Interviewer: The target is the phosphorelay protein LuxU from Vibrio.

Target sequence: MIADTSADVIPILIDHYVEESALRLSNITEAMNSKNVEQLEFETHTLGSAAFALGNRALAELAREIEKQCLQKQFDVALDRIPLLLSLAKRSIDALVMRKDLGFIDA

Starting binder sequence: QKKLSASEIIRKLIKLMIKMAPSIIEEYLEQFEELEEEGGEGGRRSLFEELYDQIIDLLPFFRRLIKKVLRKQKEAQQ

The predicted pose of the binder on its target:
């Protein structure tokens, strides 16, 4: 488990994830509004990697599905799923910040 | 708790990256076994390519973190 292997660097990893994911979410919103499919593809790929690094499989898989839909030119399907992606990503940030601040990893 | 040096942080991050690969491999082996029950050899090769891609995709995420740690160390020494 990630918590069992490097507990003293976990807060640093969480801070990095929060910074990275917040940037990805901002850029995803911009890409959605401007219908910039190439940016949407890049940002969902990158968010998926960040989620995967933190062990959030549901978020990682959704991000990669949206990326694949962009690659397959299924833009309407990809755009319809962005609200769910943003919701899951924001929840992942809140959960990890709570774990870091309250030390739930050690409990 | 004592503050970790940048080299200690980087070493621990590298160790974390190394420990993550077995977990990723185990997860994909489970999916691989499910495809064998369904008889899909083409699906097994696709899963193997996905495994490789996911391991490779972790590197940029951690590389950016390591660069941040090194940058902060350099700033602290000025």
């Amino acid at each position: 488990m990630i918590a069992d292997t490097s507990a003293d660097v976990i807060p640093i990893l969480i801070d990095h994830y929060v910074e990275e994911s917040a940037l990805r979410l901002s850029n995803i919103t911009e890409a959605m509004n401007s219908k910039n499919v190439e940016q949407l593809e890049f940002e969902t790929h990158t968010l998926g990697s960040a989620a995967f690094a933190l062990g959030n499989r549901a978020l990682a898989e959704l991000a990669r599905e949206i990326e694949k839909q962009c690659l397959q030119k299924q833009f309407d399907v990809a755009l319809d799923r962005i609200p769910l992606l943003l919701s899951l990503a924001k929840r992942s940030i809140d959960a990890l910040v709570m774990r870091k601040d309250l030390g739930f990893i050690d409990a | 708790q004592k503050k970790l040096s940048a080299s200690e942080i980087i070493r621990k991050l590298i160790k974390l990256m190394i420990k993550m690969a077995p977990s990723i491999i185990e997860e994909y082996l489970e999916q691989f076994e499910e495809l064998e029950e369904e008889g899909g050899e083409g699906g097994r090769r696709s899963l193997f390519e996905e495994l490789y891609d996911q391991i490779i995709d972790l590197l940029p995420f951690f590389r950016r973190l390591i660069k941040k740690v090194l940058r902060k160390q350099k700033e602290a020494q000025q």

Designer: All structures and binding effects here are computed, not measured.

Interviewer: Is the M20->E + E27->G mutant a poorer binder than the starting design?

Designer: No, it is predicted to be about equivalent, so the start remains the incumbent. In the binder's first helix, M20 rests against target A53 and E27 forms a salt bridge with target R57. Neither replacement keeps a steady contact, and binder F62 loses target L13. The contacts don't explain why these losses cost so little.

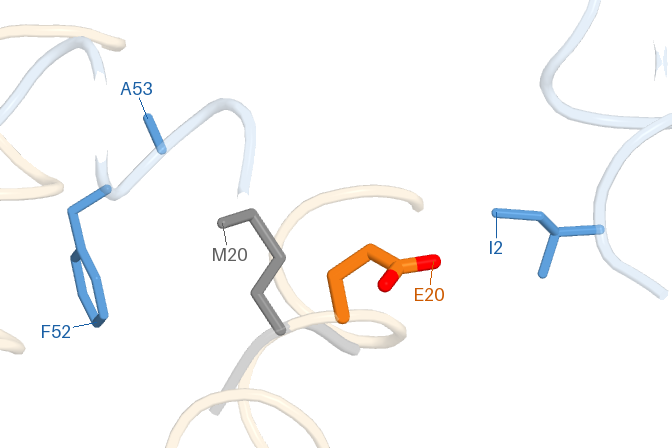
M20->E near target I2, F52 and A53, with the old side chain gray, the new one orange and target residues blue. Each close-up shows one of several predicted models, with close polar atoms joined by dashes; some don't hold up in repeat predictions, and the text doesn't count them.

Interviewer: Does the L4->M + M20->I + F61->M mutant bind less well than the incumbent?

Designer: No, it is predicted to bind better, and becomes the incumbent. In a binder loop, M4 adds target V9 to the D8 contact that leucine makes. I20 only grazes target A53. In the second helix, F61 lies against target L13, H16, Y17, E20, A50, A53 and L54, whereas the slimmer methionine keeps just A50 and A53.

Elsewhere, binder L16 gains target L13, and binder E27 and Y28 gain target F52, while salt bridges to target K68 and R64 disappear. The helices may settle differently without the rigid ring, but no edit can be credited alone.

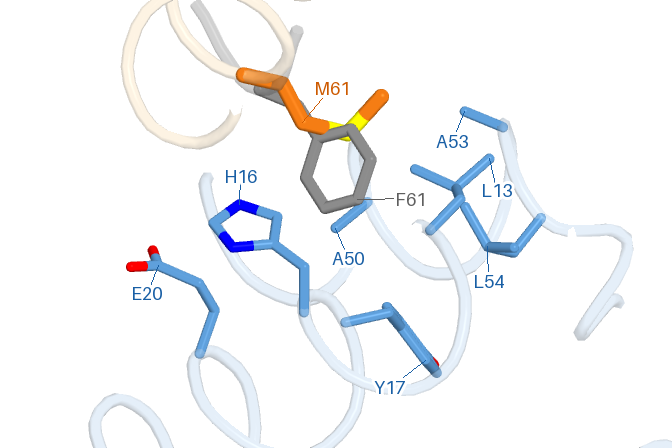
F61->M with target L13, H16, Y17, E20, A50, A53 and L54.

Interviewer: Does Q54->L strengthen or weaken the complex?

Designer: It greatly weakens the predicted complex and is dropped. Q54, in the binder's second helix, lies against target S49 and F52 and hydrogen-bonds to target R64 and the S49 backbone. Leucine's side chain cannot make such bonds, which may matter here, but the mutant has no reliable modelled pose to inspect.

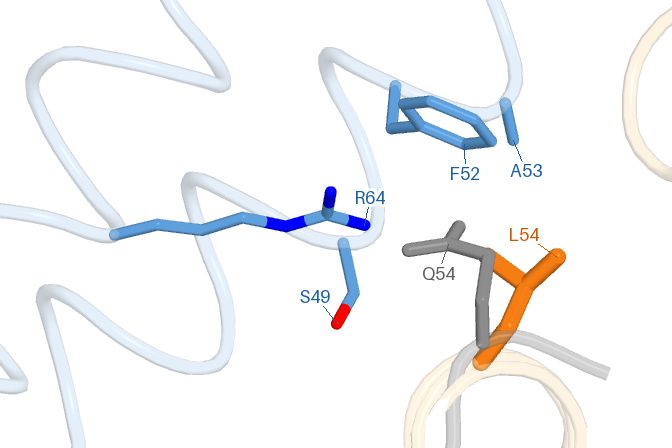
Q54->L with target S49, F52, A53 and R64.

Interviewer: Does binding get worse or better with L65->M?

Designer: Worse, by the prediction, so leucine stays. Both side chains reach from the second helix to target L13 and H16, but with methionine, binder F62 loses its contact with target L13. The branched, less flexible leucine may hold this hydrophobic cluster together better.

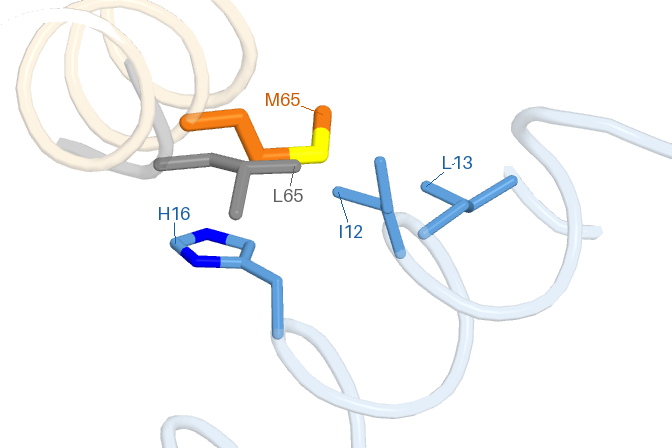
L65->M with target I12, L13 and H16.

Interviewer: Explain what S23->R does to binding.

Designer: It greatly enhances predicted binding, and this mutant takes over as incumbent. Serine, in the first helix, has no steady contact. Arginine reaches far enough to hydrogen-bond to the backbone of target F52 and A53 and to lie against target F104. Binder L16 and K19 also gain target I105, and K19 bonds to target S6.

Arginine's tip is a good donor for backbone carbonyls, and its long stem can rest on a ring. That combination probably anchors this part of the helix.

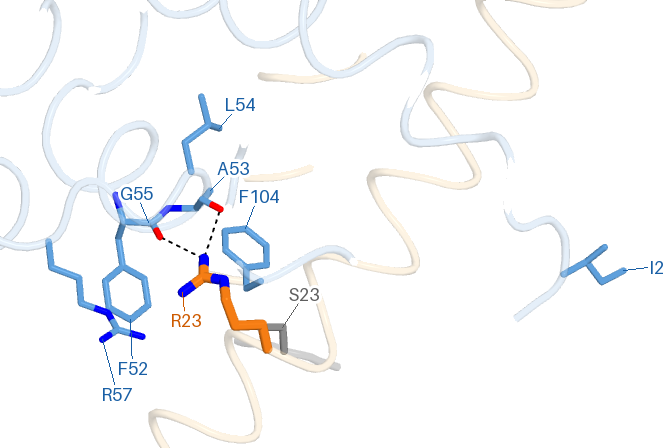
S23->R with target F52, A53, R57 and F104 among the residues drawn.

Interviewer: Imagine a binder differing from the incumbent only by Y28->M + S46->A + Q54->L. How would its affinity compare?

Designer: Its predicted affinity is far lower, so none of these edits is kept. Binder Y28, in the first helix, touches target F52 and hydrogen-bonds to target R64, while S46, in the second, has no steady contact. Replacing Y28 and Q54 removes both their hydrogen bonds to target R64, a plausible cause. However, no trustworthy pose emerges, and the effects can't be separated.

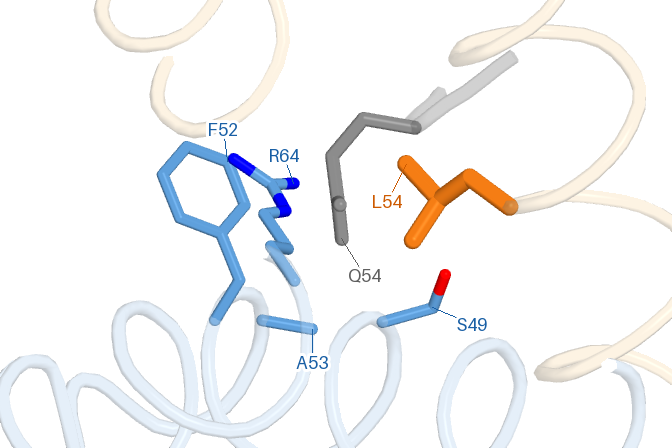
Q54->L with target S49, F52, A53 and R64.

Interviewer: Is the L16->M + R23->H + D57->S mutant a poorer binder than the incumbent?

Designer: Yes, far poorer in the prediction, and it is discarded. Binder L16 sits against target I10, L13 and I105, R23 holds the backbone of target F52 and A53, and D57, in the second helix, hydrogen-bonds to target H45 and S49. Histidine and serine may be too short to preserve those bonds. With no dependable pose for the mutant, the blame stays unassigned.

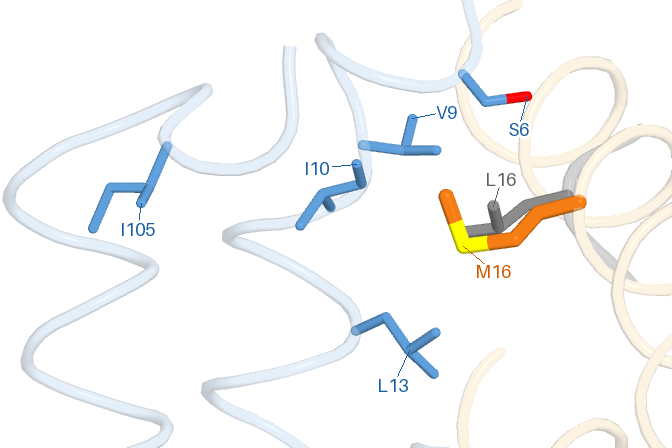
L16->M with target S6, V9, I10, L13 and I105.

Interviewer: Does the K2->H + Q54->L + P60->A mutant bind less well?

Designer: No, it is predicted to bind about as well, and the incumbent stays. Binder positions 2, in a loop, and 60, in the second helix, have no steady contact before or after. L54 keeps touching target S49 and F52 without glutamine's hydrogen bonds. Binder M61 gains a backbone hydrogen bond to target H16 but loses target A50, and binder Y28 loses target R64.

So Q54's bonds are not indispensable. Removing a proline may let the helix accommodate leucine, though that edit isn't tested alone.

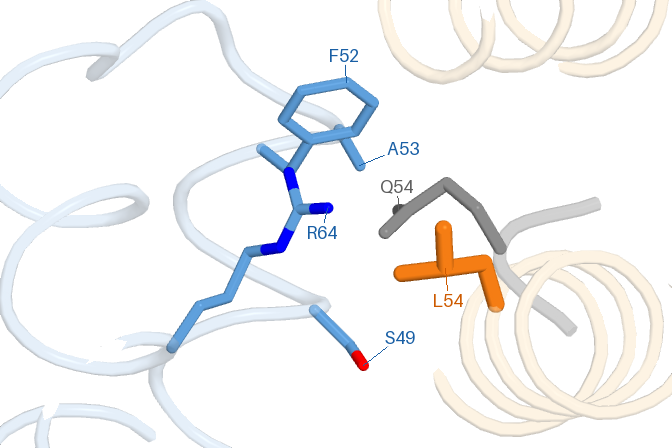
Q54->L with target S49, F52, A53 and R64.

Interviewer: Does L47->N strengthen or weaken the complex?

Designer: It weakens the modelled complex, so L47 stays. Neither residue at this second-helix position steadily touches the target, so the contacts offer no explanation. Asparagine is polar and a poor helix former, and might unsettle the binder's own fold.

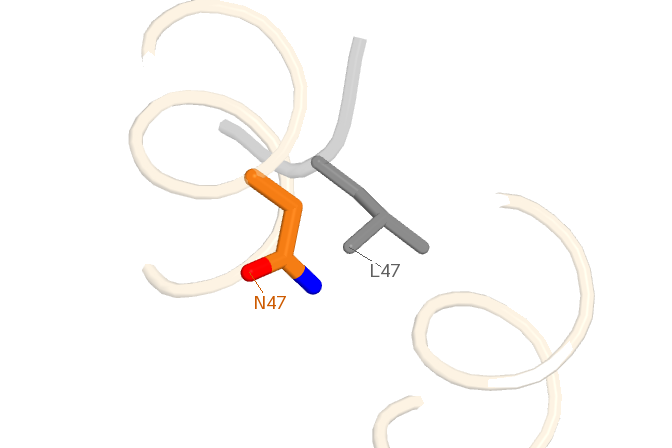
L47->N, with no target residue close enough to be drawn.

Interviewer: Does binding get worse or better with P22->Q + E30->Q?

Designer: Better, according to the prediction, making this the new incumbent. Both positions are in the first helix, without steady target contacts before or after. Binder M61 gains the backbone bond to target H16 and binder Y28 loses its bond to target R64, but the mutant containing P60->A does both without benefit. Replacing proline may regularize the helix, or losing a negative charge may suit this acidic target. Neither idea is tested separately.

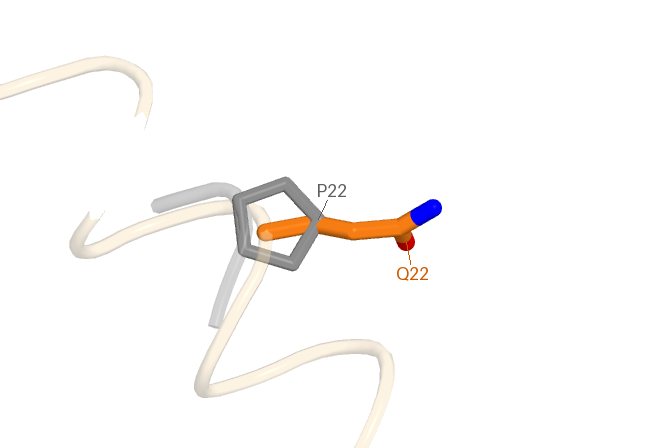
P22->Q, with no target residue close enough to be drawn.

Interviewer: Explain what Q31->R + L59->I does to binding.

Designer: It leaves predicted binding about unchanged, and isn't adopted. Binder Q31, in the first helix, has no steady contact, while arginine there comes near the like charge of target R64 without an evident penalty. At binder position 59, in the second helix, neither leucine nor isoleucine engages the target.

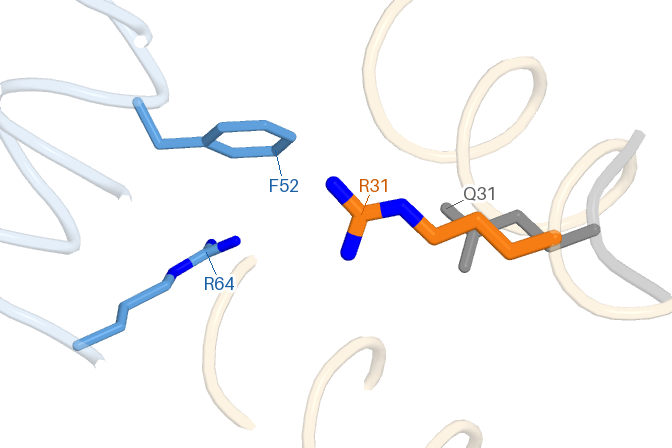
Q31->R with target F52 and R64.

Interviewer: Imagine the incumbent with only I20->V. How would its affinity compare?

Designer: The predicted affinity is comparable, and isoleucine stays. In the incumbent, binder I20 touches target A53 and F104, and the smaller valine reaches both too. Binder L16 gains target V9, while binder M4 loses target D8. Either branched hydrophobic side chain seems to fit.

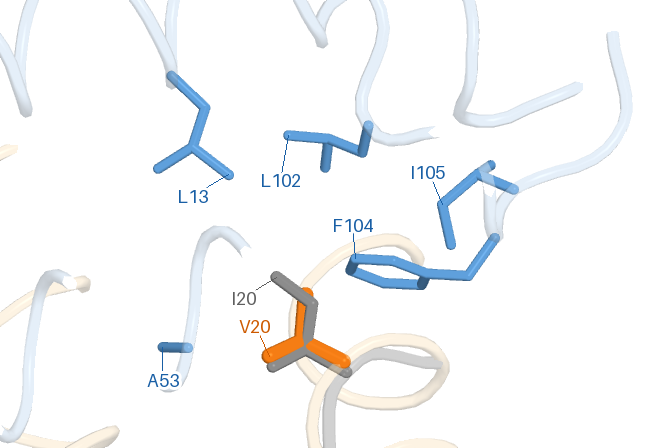
I20->V with target L13, A53, L102, F104 and I105.

Interviewer: Is the S5->T mutant a poorer binder?

Designer: No, it is computed to be equivalent, so the incumbent holds. This binder loop position makes no steady contact either way, and threonine's extra methyl group apparently finds nothing to rest on.

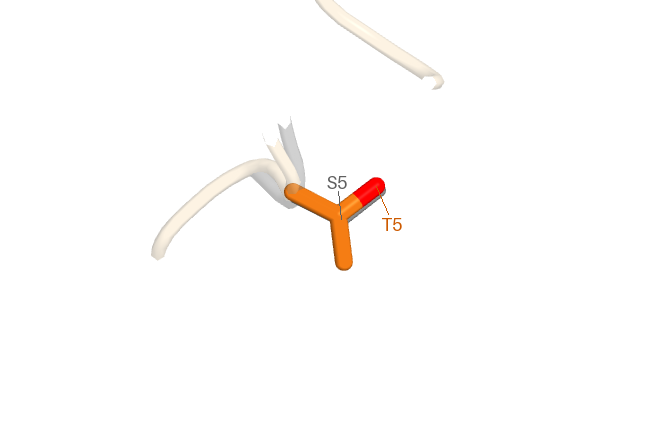
S5->T, with no target residue close enough to be drawn.

Interviewer: Does the mutant with Q31->R alone bind less well?

Designer: No, just as well in the model, and glutamine stays. Here arginine, like glutamine, has no steady target partner, so its added charge appears to achieve little.

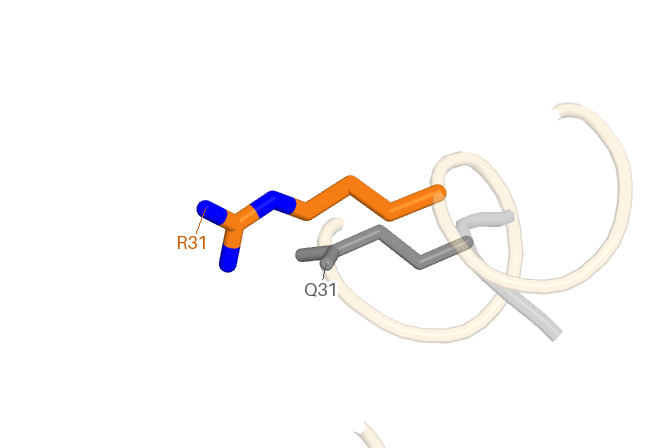
Q31->R, with no target residue close enough to be drawn.

Interviewer: Does Q31->R + E34->A + L35->A strengthen or weaken the complex?

Designer: Neither, in the prediction, and it isn't carried forward. These first-helix positions stay clear of the target before and after. Alanine suits helices, which may be why trimming binder E34 and L35 is tolerated.

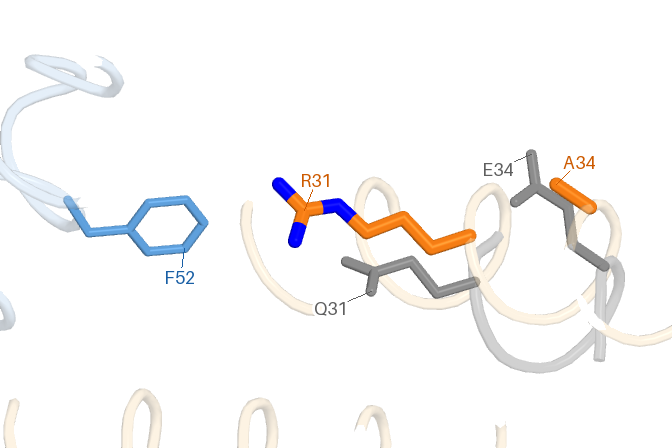
Q31->R and E34->A with target F52.

Interviewer: Does binding get worse or better with Q31->R + Q73->D?

Designer: Most likely neither, the model says, so the incumbent remains. Binder position 73 lies late in the second helix. Neither it nor position 31 has a steady target contact with the old or new residue, so the added charges go unpaired across the interface.

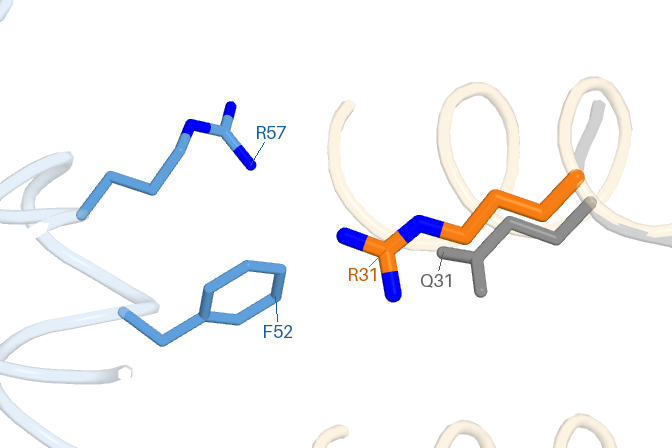
Q31->R with target F52 and R57.

Interviewer: Explain what Q31->R + D53->S does to binding.

Designer: It leaves computed binding much the same and isn't kept. Binder R31 again approaches target R64, a like charge. In the second helix, binder D53 has no steady contact and serine only brushes target H45, probably too lightly to matter.

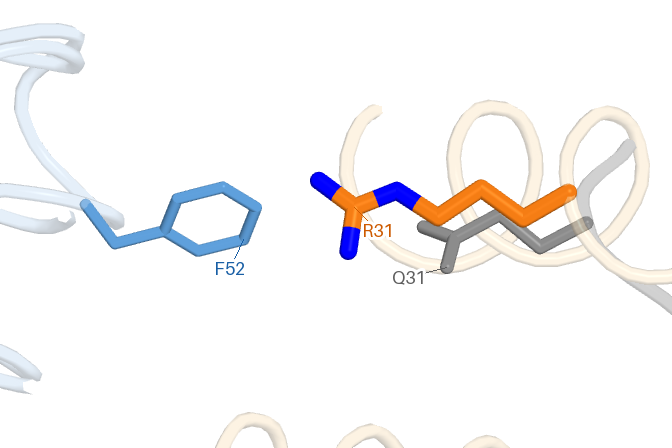
Q31->R with target F52.

Interviewer: Imagine the incumbent with only E38->A + D53->S + R63->G. How would its affinity compare?

Designer: It is predicted to be roughly unchanged, and the incumbent stands. Binder S53 again skims target H45, which aspartate doesn't steadily reach. Binder positions 38, in the first helix, and 63, in the second, make no steady contact in either form, so those charges seem dispensable.

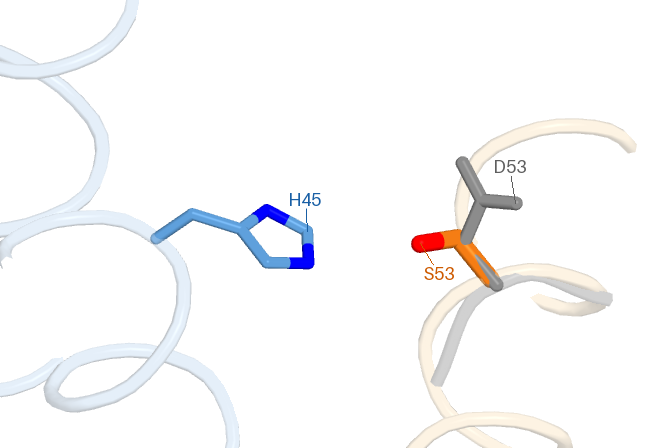
D53->S with target H45.

Interviewer: Which design comes out best overall?

Designer: The one carrying L4->M + M20->I + P22->Q + S23->R + E30->Q + F61->M. It is predicted to bind far better than the start, with a confidently modelled interface.

Its sequence is: QKKMSASEIIRKLIKLMIKIAQRIIEEYLQQFEELEEEGGEGGRRSLFEELYDQIIDLLPMFRRLIKKVLRKQKEAQQ

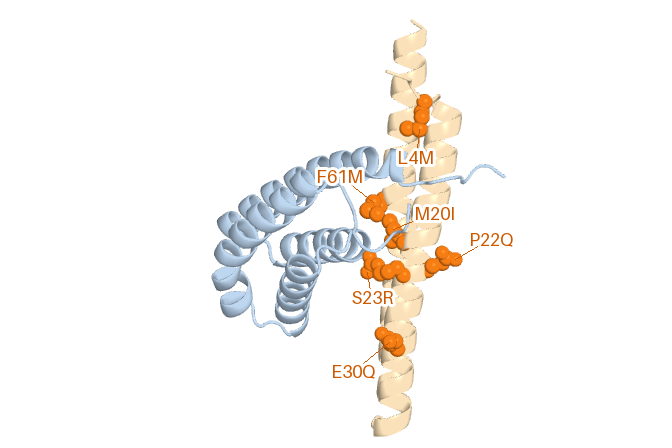
The whole final complex, with the target pale blue, the binder pale orange and side chains that differ from the start as orange spheres.

Interviewer: What does this target want from a binder?

Designer: The predictions favor a hydrophobic center with polar anchors around it. The clearest preference is arginine at binder position 23, bonding to the backbone of target F52 and A53 and resting on F104, despite the nearby positive charge of target R57.

In the center, the favored design has binder L16 against target I10, L13 and I105, isoleucine or valine at 20 against target A53 and F104, and binder I24 and Y28 on target F52. Binder M61 covers target A50 and L54, and binder L65 meets target I12, L13 and H16.

Around these, binder Q54 bonds to target S49 and R64, and binder D57 to target H45 and S49. The binder's basic R11, K12, K15, R64 and K68 pair with the target's acidic D4, D8, E19 and E20, though those salt bridges aren't individually tested.

The predictions argue against methionine at binder 65, asparagine at 47, and changing 16, 23 and 57 together. Leucine at 54 is risky, being tolerated only alongside K2->H + P60->A. Most edits away from the interface change little, but glutamines at 22 and 30 are favored as a pair, perhaps through the binder's own shape or charge.